Engineer: A phenylalanine on one of the target's strands stands out at this site, nestled among hydrophobic side chains of a 74-residue minibinder. The target is a membrane lipoprotein lipid attachment site-containing protein from Proteus.

Target sequence: MKKILFIISVIFVLSGCQTEAKFKKNMNSWVGKDIGDLVDLWGYPDNERYLKNGNTVYIYSSVGTFITPSNTTYNTRGNVYGNNYYSTTTATTTGGFPITFNCTVSIEFNKKDIIRKVRWKGNNCVSY

Starting binder: PNFYFHFKGMNVEDDPDMQELMEEMYEEMQERYEELERSGELTPEAIEELGRSYHARMWENQMNPGALRRARRQ

Predicted starting complex, target first:
Amino acid sequence: MKKILFIISVIFVLSGCQTEAKFKKNMNSWVGKDIGDLVDLWGYPDNERYLKNGNTVYIYSSVGTFITPSNTTYNTRGNVYGNNYYSTTTATTTGGFPITFNCTVSIEFNKKDIIRKVRWKGNNCVSY
Amino acid sequence: PNFYFHFKGMNVEDDPDMQELMEEMYEEMQERYEELERSGELTPEAIEELGRSYHARMWENQMNPGALRRARRQ
């Protein structure tokens, strides 16, 4: 029982580490390659920075915002007290909330156009 | 349903392959959303996983256009 649960837990952890590890492997595979080859695949960067050591940094950002349809439902309840009618209406809205996913990648290359360093951050820097 | 999917860092407007991918992803997302709704599994967690997987898919296709072209040949 414990050994089976441990194996299942290890599999889950490895799967999560594997998606981040796959992304890391993909990004690190660019180190030593020509920036022109990366630009041919990814296109031009969203932003550039110039470092004092003469290197340039290309910044690529990926932002996905997922918004579901929203619906509003009205429920009215009425009560009669003698000759008077009283009612209350409530509104319930479902869906329509945004979920944002992002990953920003920074590609540093030297004056010979050789990629020296790749860095990333975001809540969804993964590869499946 | 109208899904909003905004992807920055990709020139989807000028790339027919990326345009087709966006259309396919929208249709697939709608189908998966409707399936979750029919099965009673439309939870915030399921919606998050749906969006997370499609954002990662868009990013991966930008970083590996060979995979995109292979998928389109089917």

Analyst: Every structure and binding effect I describe is predicted by computation, and none is measured. Each variant is compared with the parent sequence, meaning the best binder so far.

Engineer: What does arginine 52 to valine do, in the binder's second helix?

Analyst: It is expected to hurt greatly. Arg52 lies against target Phe101 and hydrogen bonds to Asn124 and the backbone of Asn123. Valine's short, nonpolar side chain cannot form such bonds, which may be the reason, though the variant cannot be placed reliably on the target.

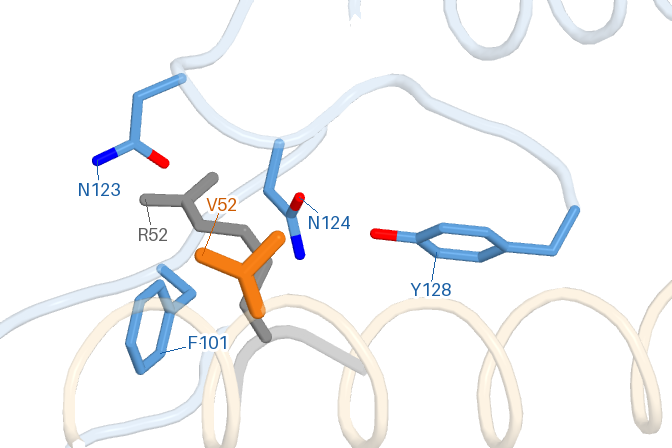
Arginine 52 to valine, with the old side chain gray, the new one orange, and target Phe101, Asn123, Asn124 and Tyr128 blue. In every panel, a dashed line is a polar contact in that particular model; a bond that most other predictions lack is treated as absent in the text.

Engineer: And histidine 55 to serine, a turn along?

Analyst: This too is expected to hurt badly. His55 hydrogen bonds to target Ser62 and Asn124 while touching Val63, Phe101 and Asn102. Serine is probably too small to span them, but no trustworthy bound structure emerges to show it.

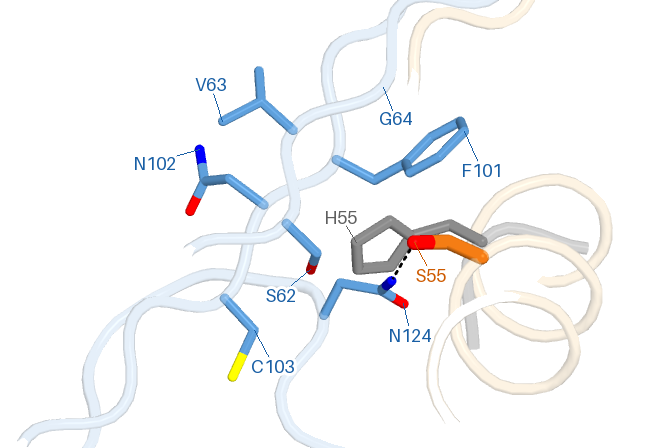
Histidine 55 to serine, among target Ser62, Val63, Phe101, Asn102 and Asn124.

Engineer: What about phenylalanine 5 to leucine, in the binder's strand?

Analyst: That substitution is expected to hurt. Phe5 only grazes target Thr65, and leucine gains contact with Phe66. However, binder Leu50 loses Phe66, Ile47 loses target Thr68, and Phe7 shifts from target Ser62 to Gly64. The larger ring may support the surrounding packing.

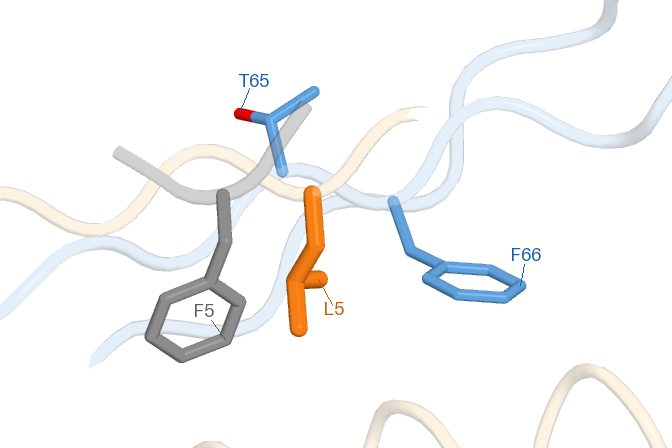
Phenylalanine 5 to leucine, beside target Thr65 and Phe66.

Engineer: Serine 53 to valine, in the second helix?

Analyst: Little change is expected. Valine rests on target Tyr128, which serine hardly reaches, and binder Glu49 gains a hydrogen bond to it. Binder Ile47 and Leu50 lose contacts, perhaps offsetting the gain.

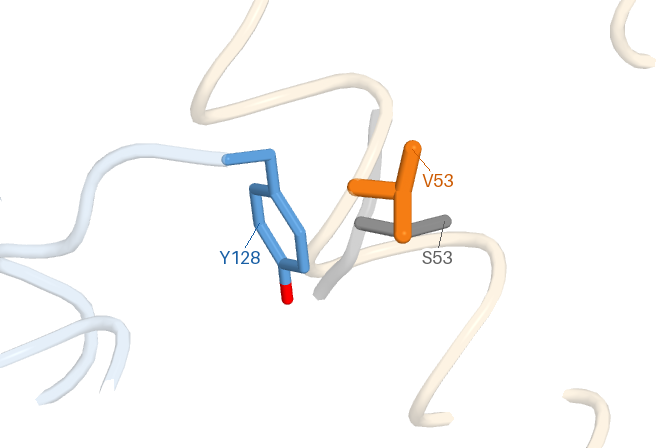
Serine 53 to valine, beside target Tyr128.

Engineer: How does proline 65 to arginine fare, later in that helix?

Analyst: It is expected to help, and this variant becomes the parent sequence. Pro65 simply touches target Leu41, whereas Arg65 and binder Gly66 both form backbone hydrogen bonds with it. Proline lacks an amide hydrogen, so replacing it plausibly allows this pairing. Binder Met10 also gains a backbone bond to target Asp46, although Glu60 lets go of target Ser127 and Tyr128, and Met63 of target Met27.

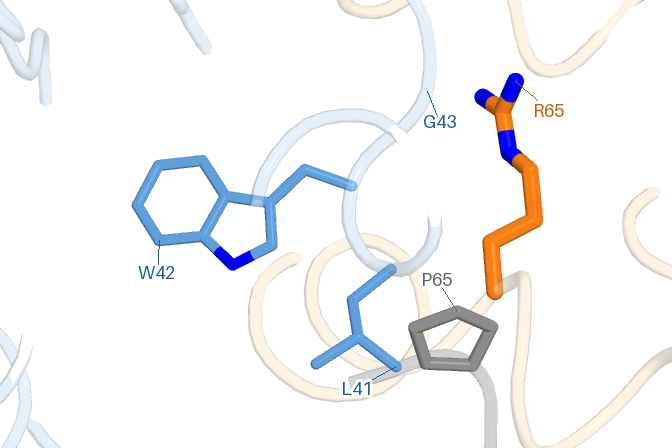
Proline 65 to arginine, with the old binder overlaid on the new pose, near target Leu41, Trp42 and Gly43.

Engineer: Histidine 6 to asparagine, in the strand?

Analyst: The expected effect is neutral. Either residue pairs with target Thr65 through the backbone, and a new contact between binder Met10 and target Trp42 brings no evident benefit.

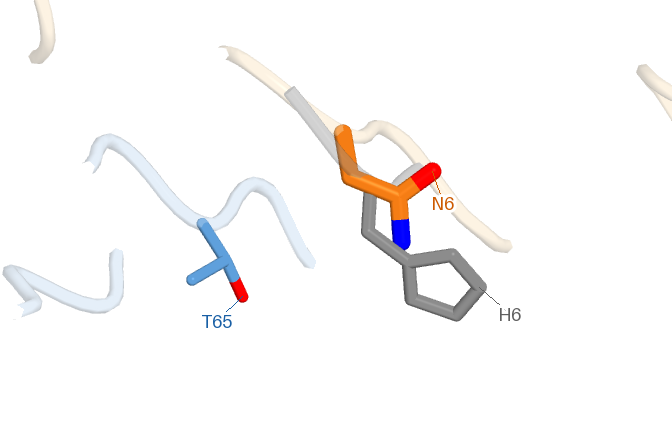
Histidine 6 to asparagine, beside target Thr65.

Engineer: And phenylalanine 3 to tryptophan, in the loop before the strand?

Analyst: Binding is expected to stay about the same. Both rings lie on target Phe66. Binder Asn2 picks up target Pro69, while Ile47 loses target Thr68.

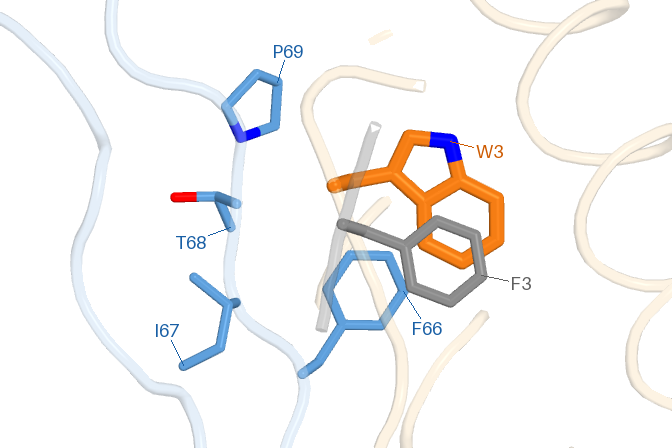
Phenylalanine 3 to tryptophan, near target Phe66, Ile67, Thr68 and Pro69.

Engineer: What of glutamate 48 to phenylalanine, in the second helix?

Analyst: It is expected neither to help nor to hurt. The ring keeps target Phe101 and adds Ile99, a reasonable hydrophobic match. Possibly cancelling that, binder Arg52 loses its bond to target Asn123, and Ile47 parts from target Thr68.

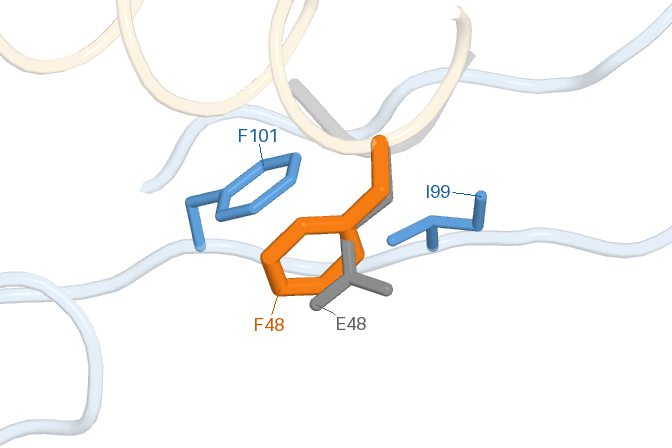
Glutamate 48 to phenylalanine, beside target Ile99 and Phe101.

Engineer: Back in the strand, histidine 6 to aspartate?

Analyst: No real difference is expected. The backbone bond to target Thr65 survives the added negative charge, suggesting, as with asparagine, that this side chain matters little.

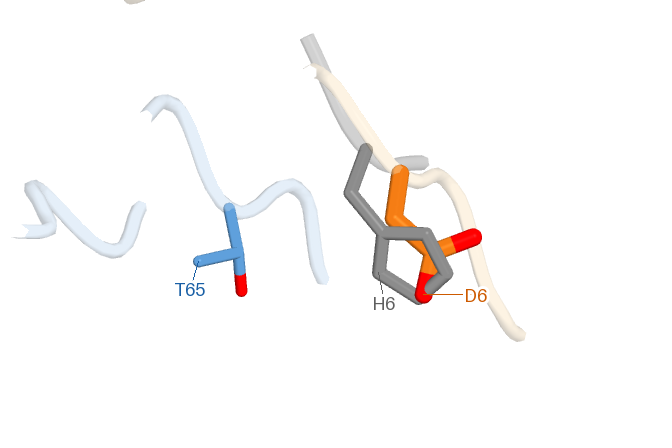
Histidine 6 to aspartate, beside target Thr65.

Engineer: How about arginine 52 to asparagine?

Analyst: That is expected to hurt. Asparagine still touches target Phe101 and keeps the backbone bond to Asn124, but the side-chain bonds to Asn123 and Asn124 disappear, and binder Glu48 loses Phe101. Together with valine, this suggests the position needs both reach and hydrogen bond donors.

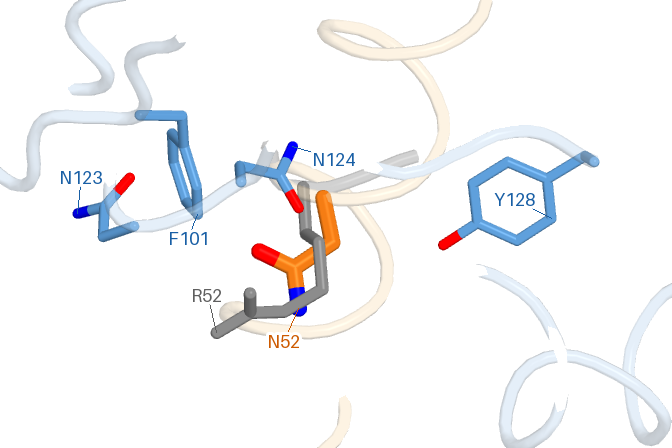
Arginine 52 to asparagine, near target Phe101, Asn123, Asn124 and Tyr128.

Engineer: Tyrosine 4 to histidine, in the strand?

Analyst: The variant is expected to match the parent sequence. Histidine preserves the backbone pairing with target Ile67 and adds some packing against it, to no clear advantage.

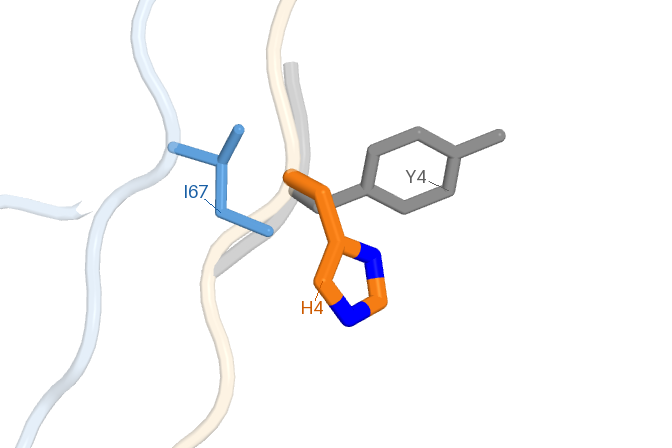
Tyrosine 4 to histidine, with the old binder overlaid on the new pose, beside target Ile67.

Engineer: And glutamine 62 to methionine, in the second helix?

Analyst: This substitution is expected to help, so it joins Arg65 in the parent sequence. Both residues only brush target Leu41 and Trp42, so their own contacts do not explain it. The effect may be indirect: binder Met10 and Arg65 now settle against Trp42, and Arg65 hydrogen bonds to its backbone.

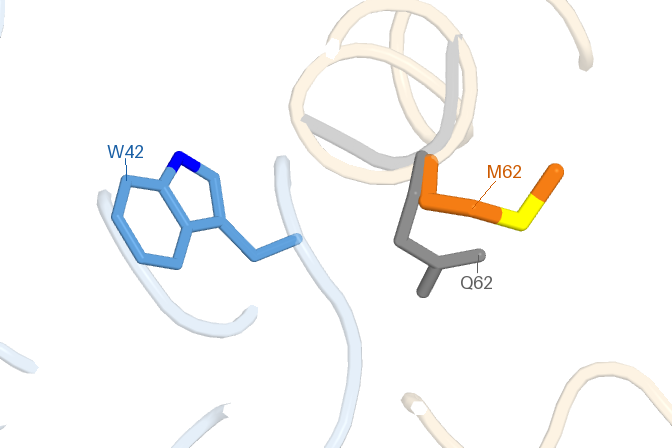
Glutamine 62 to methionine, near target Trp42.

Engineer: What does lysine 8 to threonine do, in the strand?

Analyst: It is expected to leave binding much as it is. The backbone bond to target Val63 persists, apparently needing neither lysine's length nor its charge.

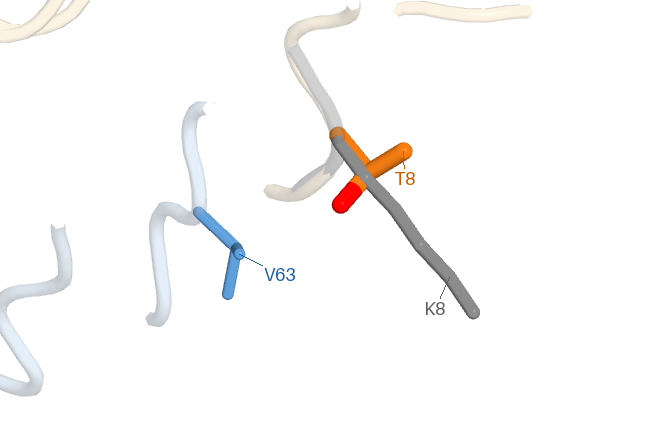
Lysine 8 to threonine, beside target Val63.

Engineer: Serine 53 to leucine, in the second helix?

Analyst: A neutral result is expected. Like valine, leucine reaches target Tyr128, this time with no losses elsewhere. Covering that ring from here seems to be worth little.

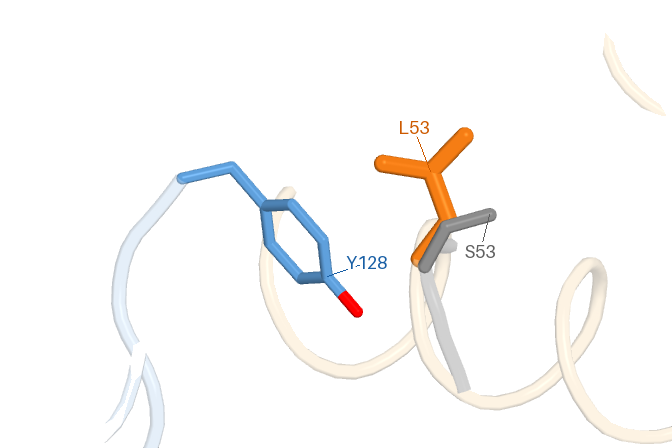
Serine 53 to leucine, beside target Tyr128.

Engineer: And tyrosine 4 to isoleucine?

Analyst: Essentially no change is expected. Tyr4 leans on target Ile67 in the current parent sequence, and isoleucine gives that up while keeping the backbone bond. As with histidine, the strand pairing appears to be what counts.

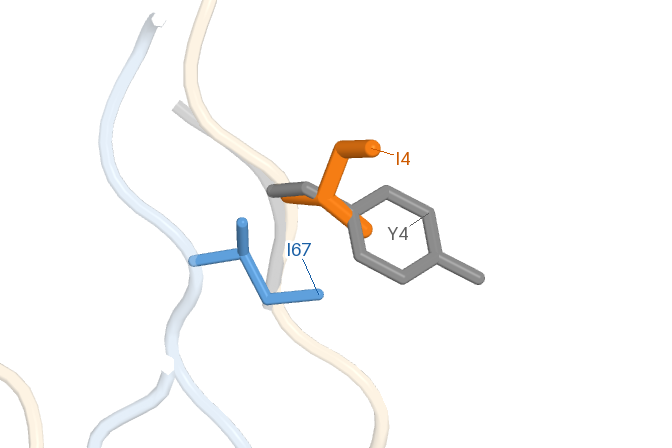
Tyrosine 4 to isoleucine, beside target Ile67.

Engineer: What about methionine 63 to valine, in the second helix?

Analyst: It is expected to help, and it is carried forward. Valine stays against target Trp42 but loses a backbone hydrogen bond to it. Binder Trp59 now reaches Trp42 while leaving target Cys103, perhaps because the smaller neighbor makes room. Binder Asn11 also gains a bond to the backbone of target Pro45.

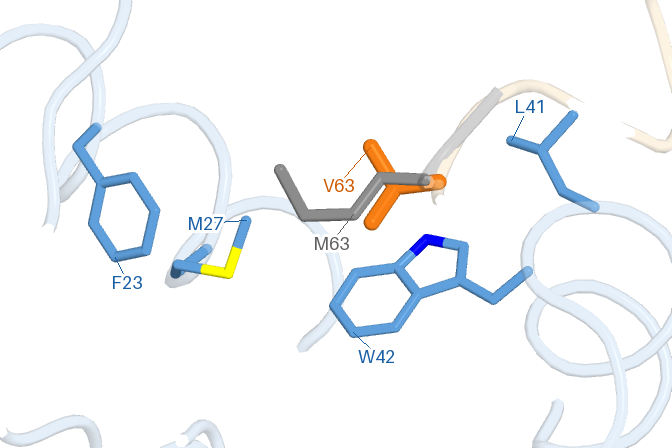
Methionine 63 to valine, near target Phe23, Met27, Leu41 and Trp42.

Engineer: Which design is best overall?

Analyst: The one combining proline 65 to arginine, glutamine 62 to methionine and methionine 63 to valine. Together they are expected to help greatly relative to the start, and the interface is predicted with confidence.

Final binder: PNFYFHFKGMNVEDDPDMQELMEEMYEEMQERYEELERSGELTPEAIEELGRSYHARMWENMVNRGALRRARRQ

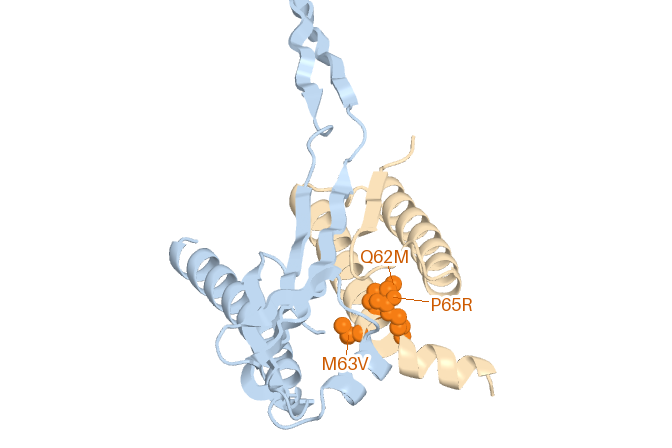
The final complex, with the target pale blue, the binder pale orange and the side chains that differ from the start as orange spheres.

Engineer: So what does this target want from a binder?

Analyst: The predictions favor a long hydrogen bond donor, arginine, at binder position 52 and a bridging histidine at 55, both meeting target Asn124 and Phe101. They also favor a strand paired with target Val63, Thr65 and Ile67, where binder positions 4, 6 and 8 tolerate the side chains tried. Binder Phe3, Phe5, Met29, Tyr33, Ile47 and Leu50 enclose target Phe66 in hydrophobic packing.

Around target Leu41 and Trp42, the preferred set is methionine at 62, a compact valine at 63 and arginine at 65, with its backbone free to bond. Binder Trp59 packs broadly beside them, though no variant tests it. The predictions argue against shortening Arg52 or His55, putting leucine at 5 or keeping proline at 65, and they give no reward for extra hydrophobic bulk at 3, 48 or 53.